The target is Nucleotidyltransferase domain-containing protein, from Thermodesulfobacteriota. Nothing here was measured: every structure, contact and effect on binding described below is a prediction.

Target sequence: MKNIEMLKKEIVKRLRPVDPKSVILFGSHAYGKPDGESDIDLYVVTKDDFIPQNYHEKRKIVRRISRSLMDLRLKVSLDLMVHTSPMNKKFYALRSSFAKEIQEKGIRLL

Starting binder sequence: SKKEEKKKKIRRAYKNAIKDLKRDAKEFIENPKEDFEKKMLKGGTEEAKKEYKKFVKEVKKDAKKEIKELLKDMEKELKEVQ

A model of the two together, with the target as the first chain:
């Protein structure tokens, strides 16, 4: 309980200055049985209004988020998924079990 | 020692970031695979195959470059440990 609440605060502190559209905690730390080996599963949606045309463009967006979390990786192992706004729209439109899991069980931090 | 424990945490953090980068590259390679397969079914199979191989090669090249930059950043942080 208190470990997860401190983790949520640490994530918000680092990501608020980057001004994302949303930050969702999912996986074992949101609704499972986490252990010391479990990664922290984060889904970040940025306010960027385009779909990256190539890997280089996508990595620029991901790096901006990942750099803000780099010192948090000193404490916890992260599993970071990053979408732009239109990528997020496409992802949710798939209505896959994974997309539904995030939407229905994920904890929105920002 | 306190210095060595701090260095261990830095190495772990960068290993974790590199693991994320590798997963992201793998996912990016897999994402358009269906579209290339559709081109193969419509003819132009050799060209579609060549195009996909080139795409995969470029993603791997970019990933390797970024990994090198992350390792350079790690070395800088390790040198700054008091």
């Amino acid at each position: 309980m208190k470990n997860i609440e401190m983790l949520k605060k640490e994530i918000v502190k680092r990501l608020r200055p980057v001004d994302p559209k949303s930050v969702i905690l999912f996986g074992s730390h949101a609704y499972g049985k986490p252990d010391g080996e479990s990664d922290i599963d984060l889904y970040v949606v940025t306010k960027d209004d385009f779909i990256p045309q190539n890997y280089h463009e996508k990595r620029k967006i991901v790096r901006r988020i990942s750099r803000s979390l780099m010192d948090l990786r000193l404490k916890v192992s992260l599993d970071l998924m990053v979408h732009t706004s239109p990528m997020n729209k496409k992802f949710y439109a798939l209505r896959s079990s994974f997309a539904k899991e995030i939407q229905e069980k994920g904890i929105r931090l920002l | 020692s306190k210095k060595e424990e701090k260095k261990k945490k830095i190495r772990r953090a960068y290993k974790n970031a590199i693991k994320d980068l590798k997963r992201d590259a793998k996912e990016f390679i897999e994402n358009p695979k269906e579209d290339f397969e559709k081109k193969m079914l419509k003819g132009g199979t050799e060209e579609a195959k060549k195009e996909y191989k080139k795409f995969v090669k470029e993603v791997k090249k970019d990933a390797k470059k970024e990994i090198k930059e992350l390792l350079k950043d790690m070395e800088k942080e390790l040198k700054e440990v008091q």

## Design 1: D20Y + D24M

Two acidic residues on the binder's first helix were replaced. Asp20 formed a salt bridge with target Arg73, hydrogen-bonded to the backbone of target Leu80 and sat near target Asp79, a like charge. Asp24 formed salt bridges with target Lys58 and Arg59.

The pair was predicted to bind far worse, and the starting design remained the running best. The model gave no dependable placement for either new side chain, so there are no new contacts to read. A likely reason is that neither tyrosine nor methionine can replace a negative charge facing basic residues.

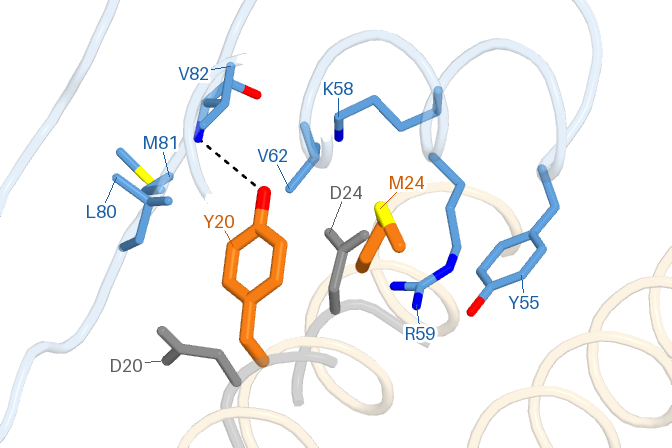
Close-up of D20Y + D24M, with the old side chains in gray, the new ones in orange and target residues, including Lys58, Arg59 and Leu80, in blue. In every panel, a dashed line is a polar contact in that particular model; the text follows the consensus of the predictions, so the two can differ.

## Design 2: F28L + A63P

Binder Phe28, on the first helix, lay against target Asn54, Tyr55 and Lys58. Binder Ala63, on the second helix, touched target Tyr55. Both were swapped in the starting design.

Computed binding went down, and the running best was unchanged. Leu28 kept its predecessor's contacts and added target Pro52, while Pro63 still met Tyr55. Elsewhere, binder Ala13 and Tyr14 lost their packing on the target. Leucine's lack of an aromatic ring may have mattered, but proline, which fits poorly within helices, could equally be to blame.

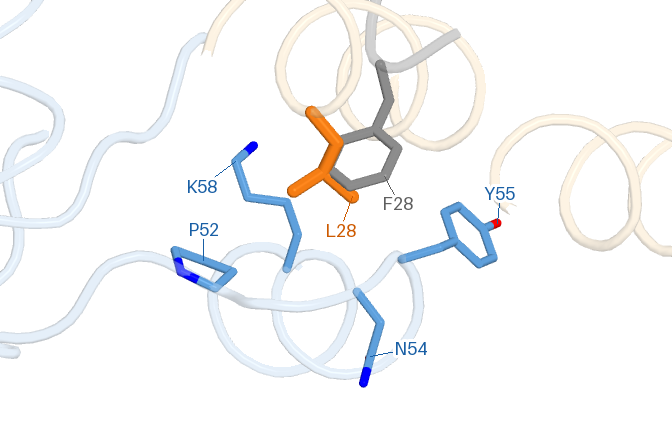
Close-up of F28L beside target Pro52, Asn54, Tyr55 and Lys58.

## Design 3: A63R

This time Ala63 was changed alone, to arginine. In the running best, its small side chain rested on target Tyr55.

Predicted affinity was essentially unchanged, so the swap was not carried forward. Arg63 made only slight contact with Tyr55, and binder Glu66 lost its packing on target Arg63. The contact made by Ala63 probably contributed little, since weakening it cost so little.

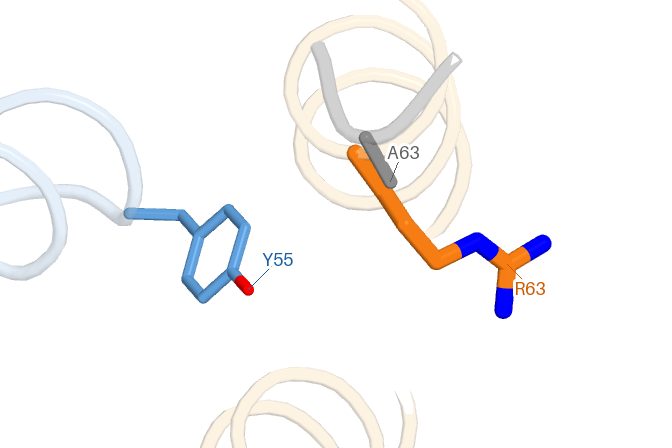
Close-up of A63R beside target Tyr55.

## Design 4: Y14W + D24L

Both swaps fell on the first helix. Tyr14 packed against target Met70, and Asp24 held its salt bridges with target Lys58 and Arg59.

The change was predicted to destabilize the complex strongly, leaving the running best in place. Neither Trp14 nor Leu24 could be placed reliably. Leucine cannot form the salt bridges that aspartate did, which may explain much of the loss, although the bulkier tryptophan was not tested separately.

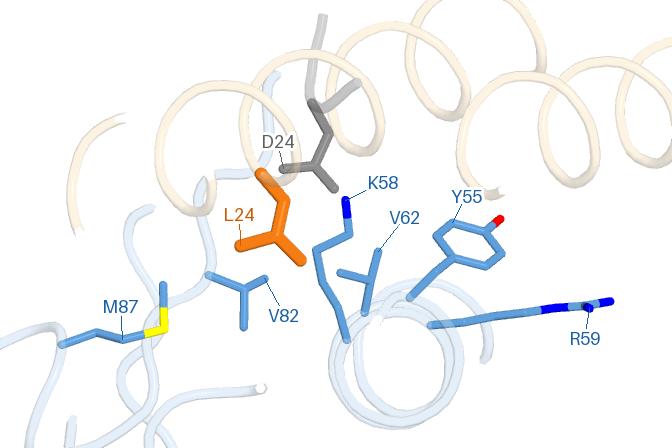
Close-up of D24L, with target residues including Tyr55, Lys58 and Arg59.

## Design 5: R12L + D24I

Binder Arg12 hydrogen-bonded through its side chain to the backbone of target Leu74. It was swapped together with Asp24, the partner of target Lys58 and Arg59.

This design, too, was predicted to bind much more weakly, and it was set aside. The model again offered no trustworthy position for the new residues. Both replacements are nonpolar, so the likely cost was the loss of polar and charged interactions; how much each swap contributed is unknown.

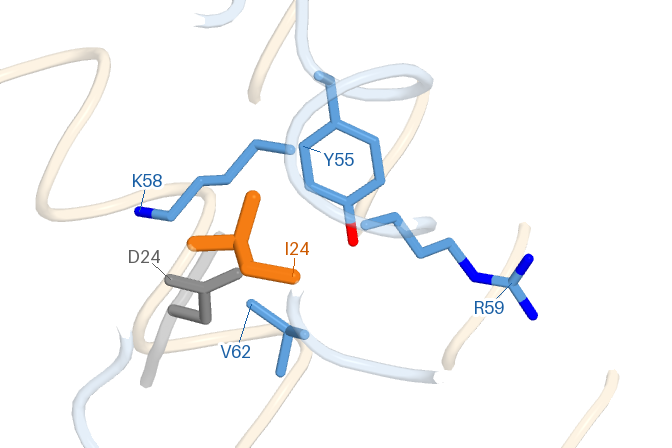
Close-up of D24I, with target Tyr55, Lys58, Arg59 and Val62.

## Design 6: A13V + L21K

Binder Ala13 packed on target Arg73 and Leu74, while binder Leu21 lay against target Arg59. Both sit on the first helix.

Predicted affinity decreased sharply, and the running best stood. No reliable contacts could be assigned to Val13 or Lys21. Lysine would bring a positive charge towards the positively charged Arg59, a plausible source of repulsion, though the larger side chain at position 13 may also have contributed.

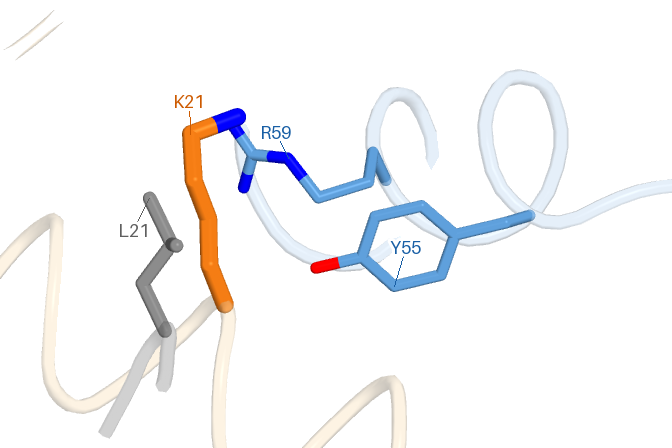
Close-up of L21K beside target Tyr55 and Arg59.

## Design 7: D20L + A25F

Asp20 was swapped again, now to leucine, alongside Ala25, a small first-helix residue packed on target Tyr55. Asp20 still had its salt bridge with target Arg73 and its hydrogen bond to the backbone of Leu80.

The complex was predicted to be far less stable, so neither swap was kept. Neither new side chain had a dependable placement. Leucine would relieve the like-charge contact with target Asp79, but it would also give up the salt bridge with Arg73. The large phenylalanine may have added to the trouble.

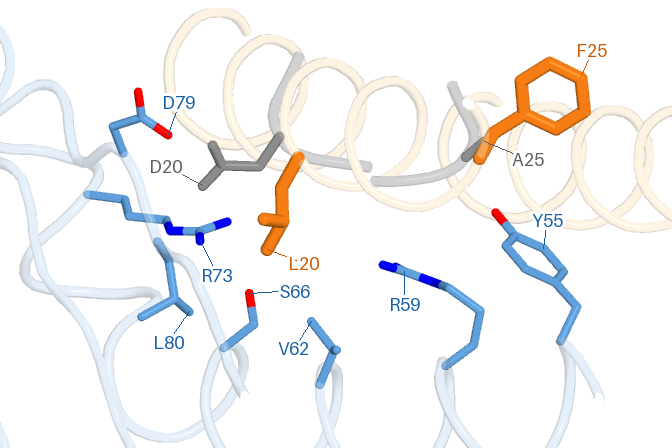
Close-up of D20L + A25F, with target residues including Tyr55, Arg73, Asp79 and Leu80.

## Design 8: K68A

Binder Lys68, on the second helix, had no lasting contact with the target. Alanine replaced it in the starting design.

This design was predicted to bind better and became the running best. Ala68 touched nothing on the target either. Elsewhere, binder Asp24 gained a hydrogen bond to target Tyr55, as did the backbone of binder Ala25, while binder Asp62 lost its packing on that tyrosine. Any benefit must be indirect, and the contacts do not show how it arose.

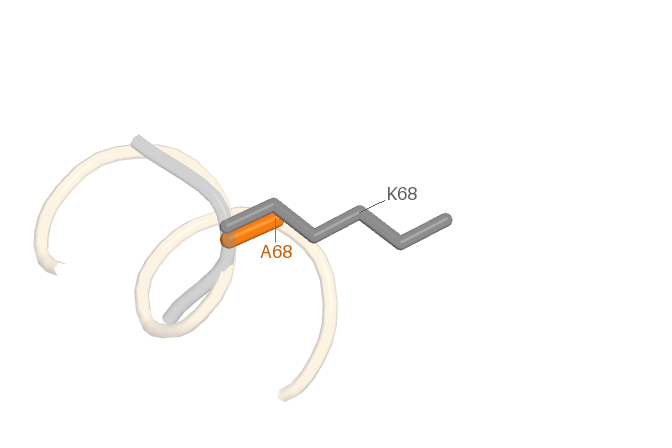
Close-up of K68A, with no target residue near enough to be drawn.

## Design 9: N16S + A17G

Starting from the K68A design, two neighbors on the first helix were trimmed. Asn16 hydrogen-bonded to target Arg73 and to the backbone of Leu78, and packed on Ser77. Ala17 packed on target Met70 and Arg73.

Computed binding fell by a large margin, and the K68A design stayed in front. Ser16 kept both hydrogen bonds but lost the packing on Ser77; Gly17 only grazed Arg73. Glycine has no side chain to fill the space beside Met70 and tends to loosen helices, so it is a reasonable suspect, though not an isolated one.

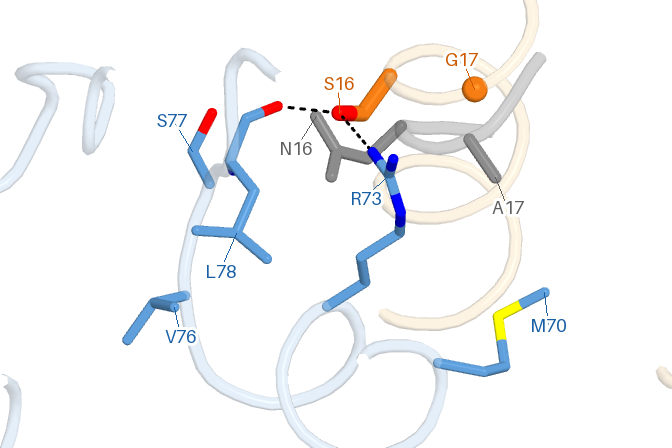
Close-up of N16S + A17G, with target residues including Met70, Arg73, Ser77 and Leu78.

## Design 10: A17M + A25S

Ala17, packed on target Met70 and Arg73, was now enlarged to methionine. Ala25, which packed on target Tyr55 and hydrogen-bonded to it through its backbone, became serine.

The pair was predicted to stabilize the complex, and both swaps were carried forward. Met17 met the same two target residues, and Ser25 retained both of its predecessor's interactions. Binder Glu27 also came to pack on target His83, while Asn16 lost its hydrogen bond to Arg73. Methionine's longer nonpolar side chain may cover Met70 better, but the gain belongs to the pair.

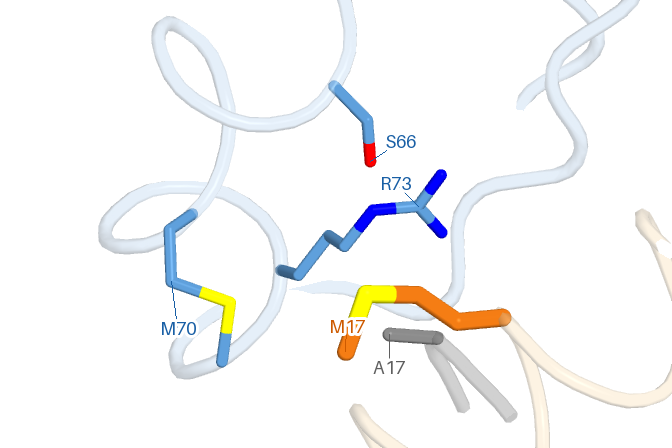
Close-up of A17M beside target Ser66, Met70 and Arg73.

## Design 11: E27K + D62N

In the new running best, binder Glu27 hydrogen-bonded to target His83 and packed on it. Binder Asp62, on the second helix, packed on target Tyr55 and His56 and hydrogen-bonded to the backbone of His56.

This version was predicted to bind far worse and was dropped. Lys27 lost His83 and only brushed target Met81. Asn62 kept Tyr55 but not His56. Binder Asp24 gained a salt bridge with target Arg59, which was evidently not enough to compensate. Reversing the charge at position 27 may have been costly, but the two swaps cannot be separated.

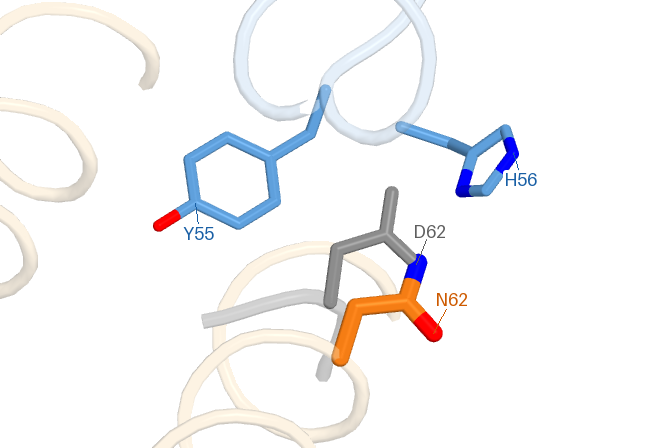
Close-up of D62N beside target Tyr55 and His56.

## Design 12: I10V

Binder Ile10, near the start of the first helix, made only glancing contact with target Leu74. Valine, slightly smaller and also nonpolar, took its place.

Predicted affinity held about level, and the running best was retained. Val10 touched Leu74 just as lightly. Such a small change in size at a marginal contact would be expected to matter little.

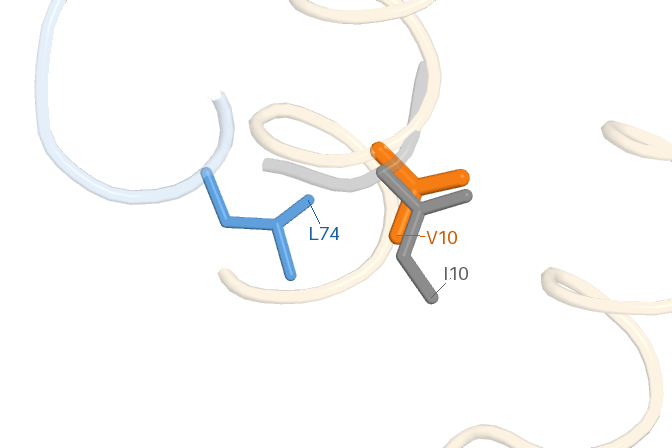
Close-up of I10V beside target Leu74.

## Design 13: N16D

Asn16 now had a hydrogen bond to target Ser77. Aspartate is similar in size but carries a negative charge.

The model saw no clear difference in binding, so asparagine stayed. Asp16 came only marginally close to target Arg73, Ser77 and Leu78. The hydrogen bond to Ser77 was probably not a major contributor, since its loss did little harm.

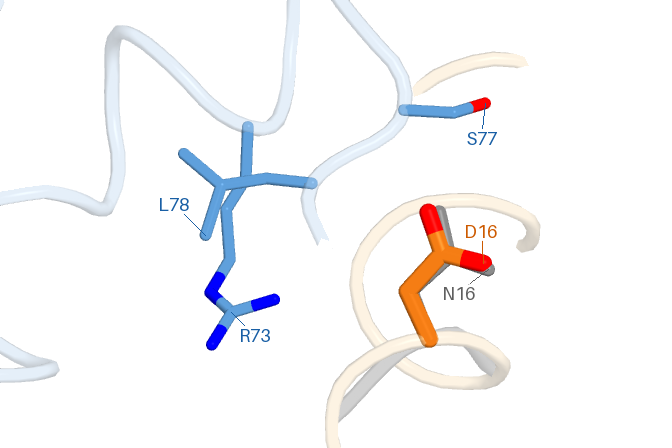
Close-up of N16D beside target Arg73, Ser77 and Leu78.

## Design 14: P32A + D62V

Binder Pro32, towards the end of the first helix, had no lasting target contact. Asp62 packed on target Tyr55 and His56 and hydrogen-bonded to the backbone of His56.

Computed binding went up, and this design became the running best. Val62 still packed on Tyr55, though the contacts with His56 disappeared. Binder Asp24 gained a salt bridge with target Arg59. A nonpolar side chain may suit the face of Tyr55, but replacing proline within a helix could also have helped.

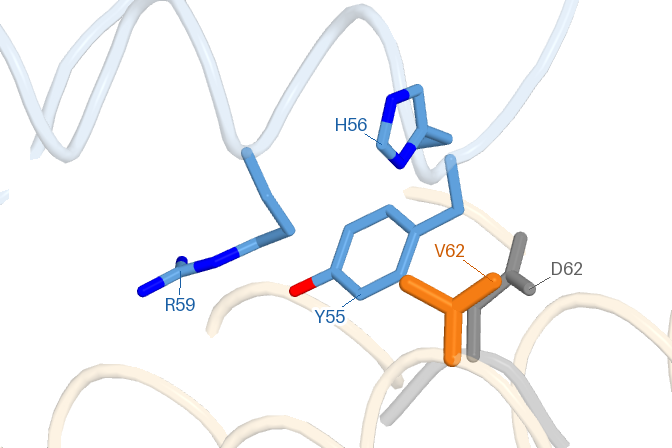
Close-up of D62V beside target Tyr55, His56 and Arg59.

## Design 15: K9N

Binder Lys9, near the start of the first helix, lightly touched target Leu74. Asparagine is shorter and uncharged.

This swap was predicted to make no real difference, and it was not adopted. Asn9 had the same faint contact with Leu74. The charge of Lys9 had no partner on the target, so little was probably lost with it.

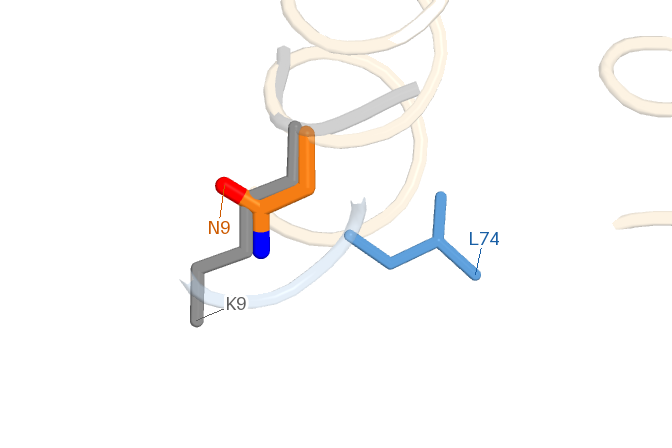
Close-up of K9N beside target Leu74.

## Design 16: L21I

Leu21 packed on target Arg59 and hydrogen-bonded to target Tyr55 through its backbone. Isoleucine has the same size and nonpolar character, but a different shape.

The two versions were predicted to bind about equally well, so leucine remained. Ile21 kept its packing on Arg59 but lost the backbone hydrogen bond, while binder Arg12 gained one to the backbone of target Lys75. Preserving the nonpolar contact with Arg59 may be why the change was tolerated.

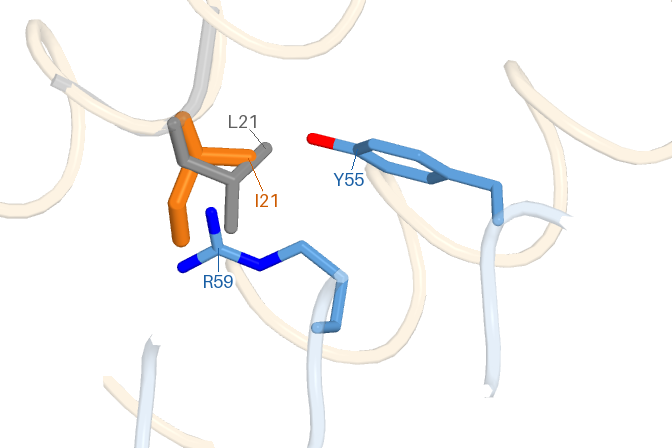
Close-up of L21I beside target Tyr55 and Arg59.

## Design 17: I10M + F28I

Ile10 still only grazed target Leu74. Phe28 packed on target Pro52, Asn54, Tyr55 and Lys58.

The combination was predicted to bind far more weakly, and the running best was kept. Met10 had no lasting contact, and Ile28 lost Tyr55 while holding the other three residues. Binder Arg12 formed a new salt bridge with target Glu37, without rescuing the design. Loss of the aromatic ring beside Tyr55 is a likely factor, though Met10 may have played a part.

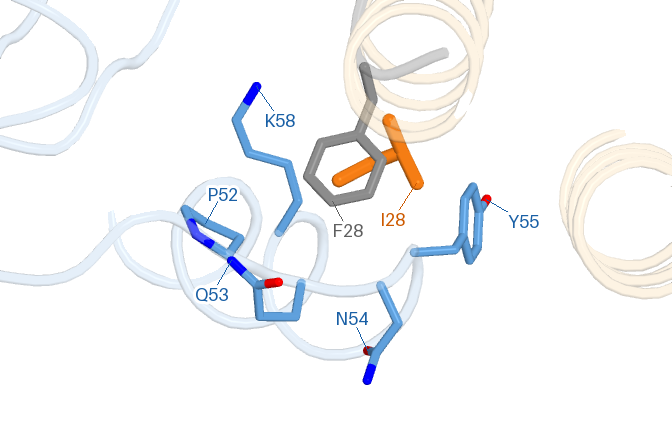
Close-up of F28I, with target residues including Pro52, Asn54, Tyr55 and Lys58.

## The overall best

The overall best was the design carrying A17M + A25S + P32A + D62V + K68A, predicted to bind far better than the start.

Final binder sequence: SKKEEKKKKIRRAYKNMIKDLKRDSKEFIENAKEDFEKKMLKGGTEEAKKEYKKFVKEVKKVAKKEIAELLKDMEKELKEVQ

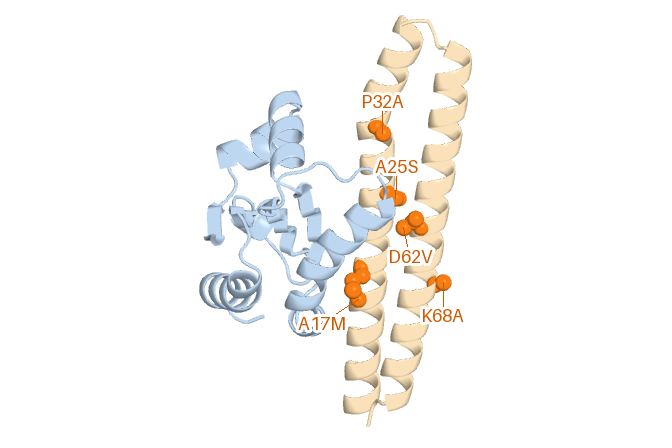
The whole final complex, with the target in pale blue, the binder in pale orange and the side chains that differ from the start as orange spheres.

## What this target wants from a binder

The predictions favor a first helix with acids at positions 20 and 24, facing target Arg73 and the Lys58 and Arg59 pair. Every nonpolar or aromatic replacement there came with a large predicted loss, though always alongside a second swap. Glutamate at 27, beside target His83, also looks worth keeping, with the same caution.

Position 28 appears to want an aromatic residue against Tyr55: leucine and isoleucine both fared worse, each in a pair. Position 17 favors a nonpolar side chain with some length, near Met70, and glycine there is best avoided. Position 21 tolerates leucine or isoleucine; lysine, facing Arg59, is a risk. On the second helix, valine at 62 is a promising partner for Tyr55, although its gain came together with P32A.

Positions 9, 10, 16 and 63 tolerated single swaps with little predicted change, so they offer freedom more than affinity. K68A is a reminder that a residue away from the interface can still shift predicted binding, even when the contacts do not explain why.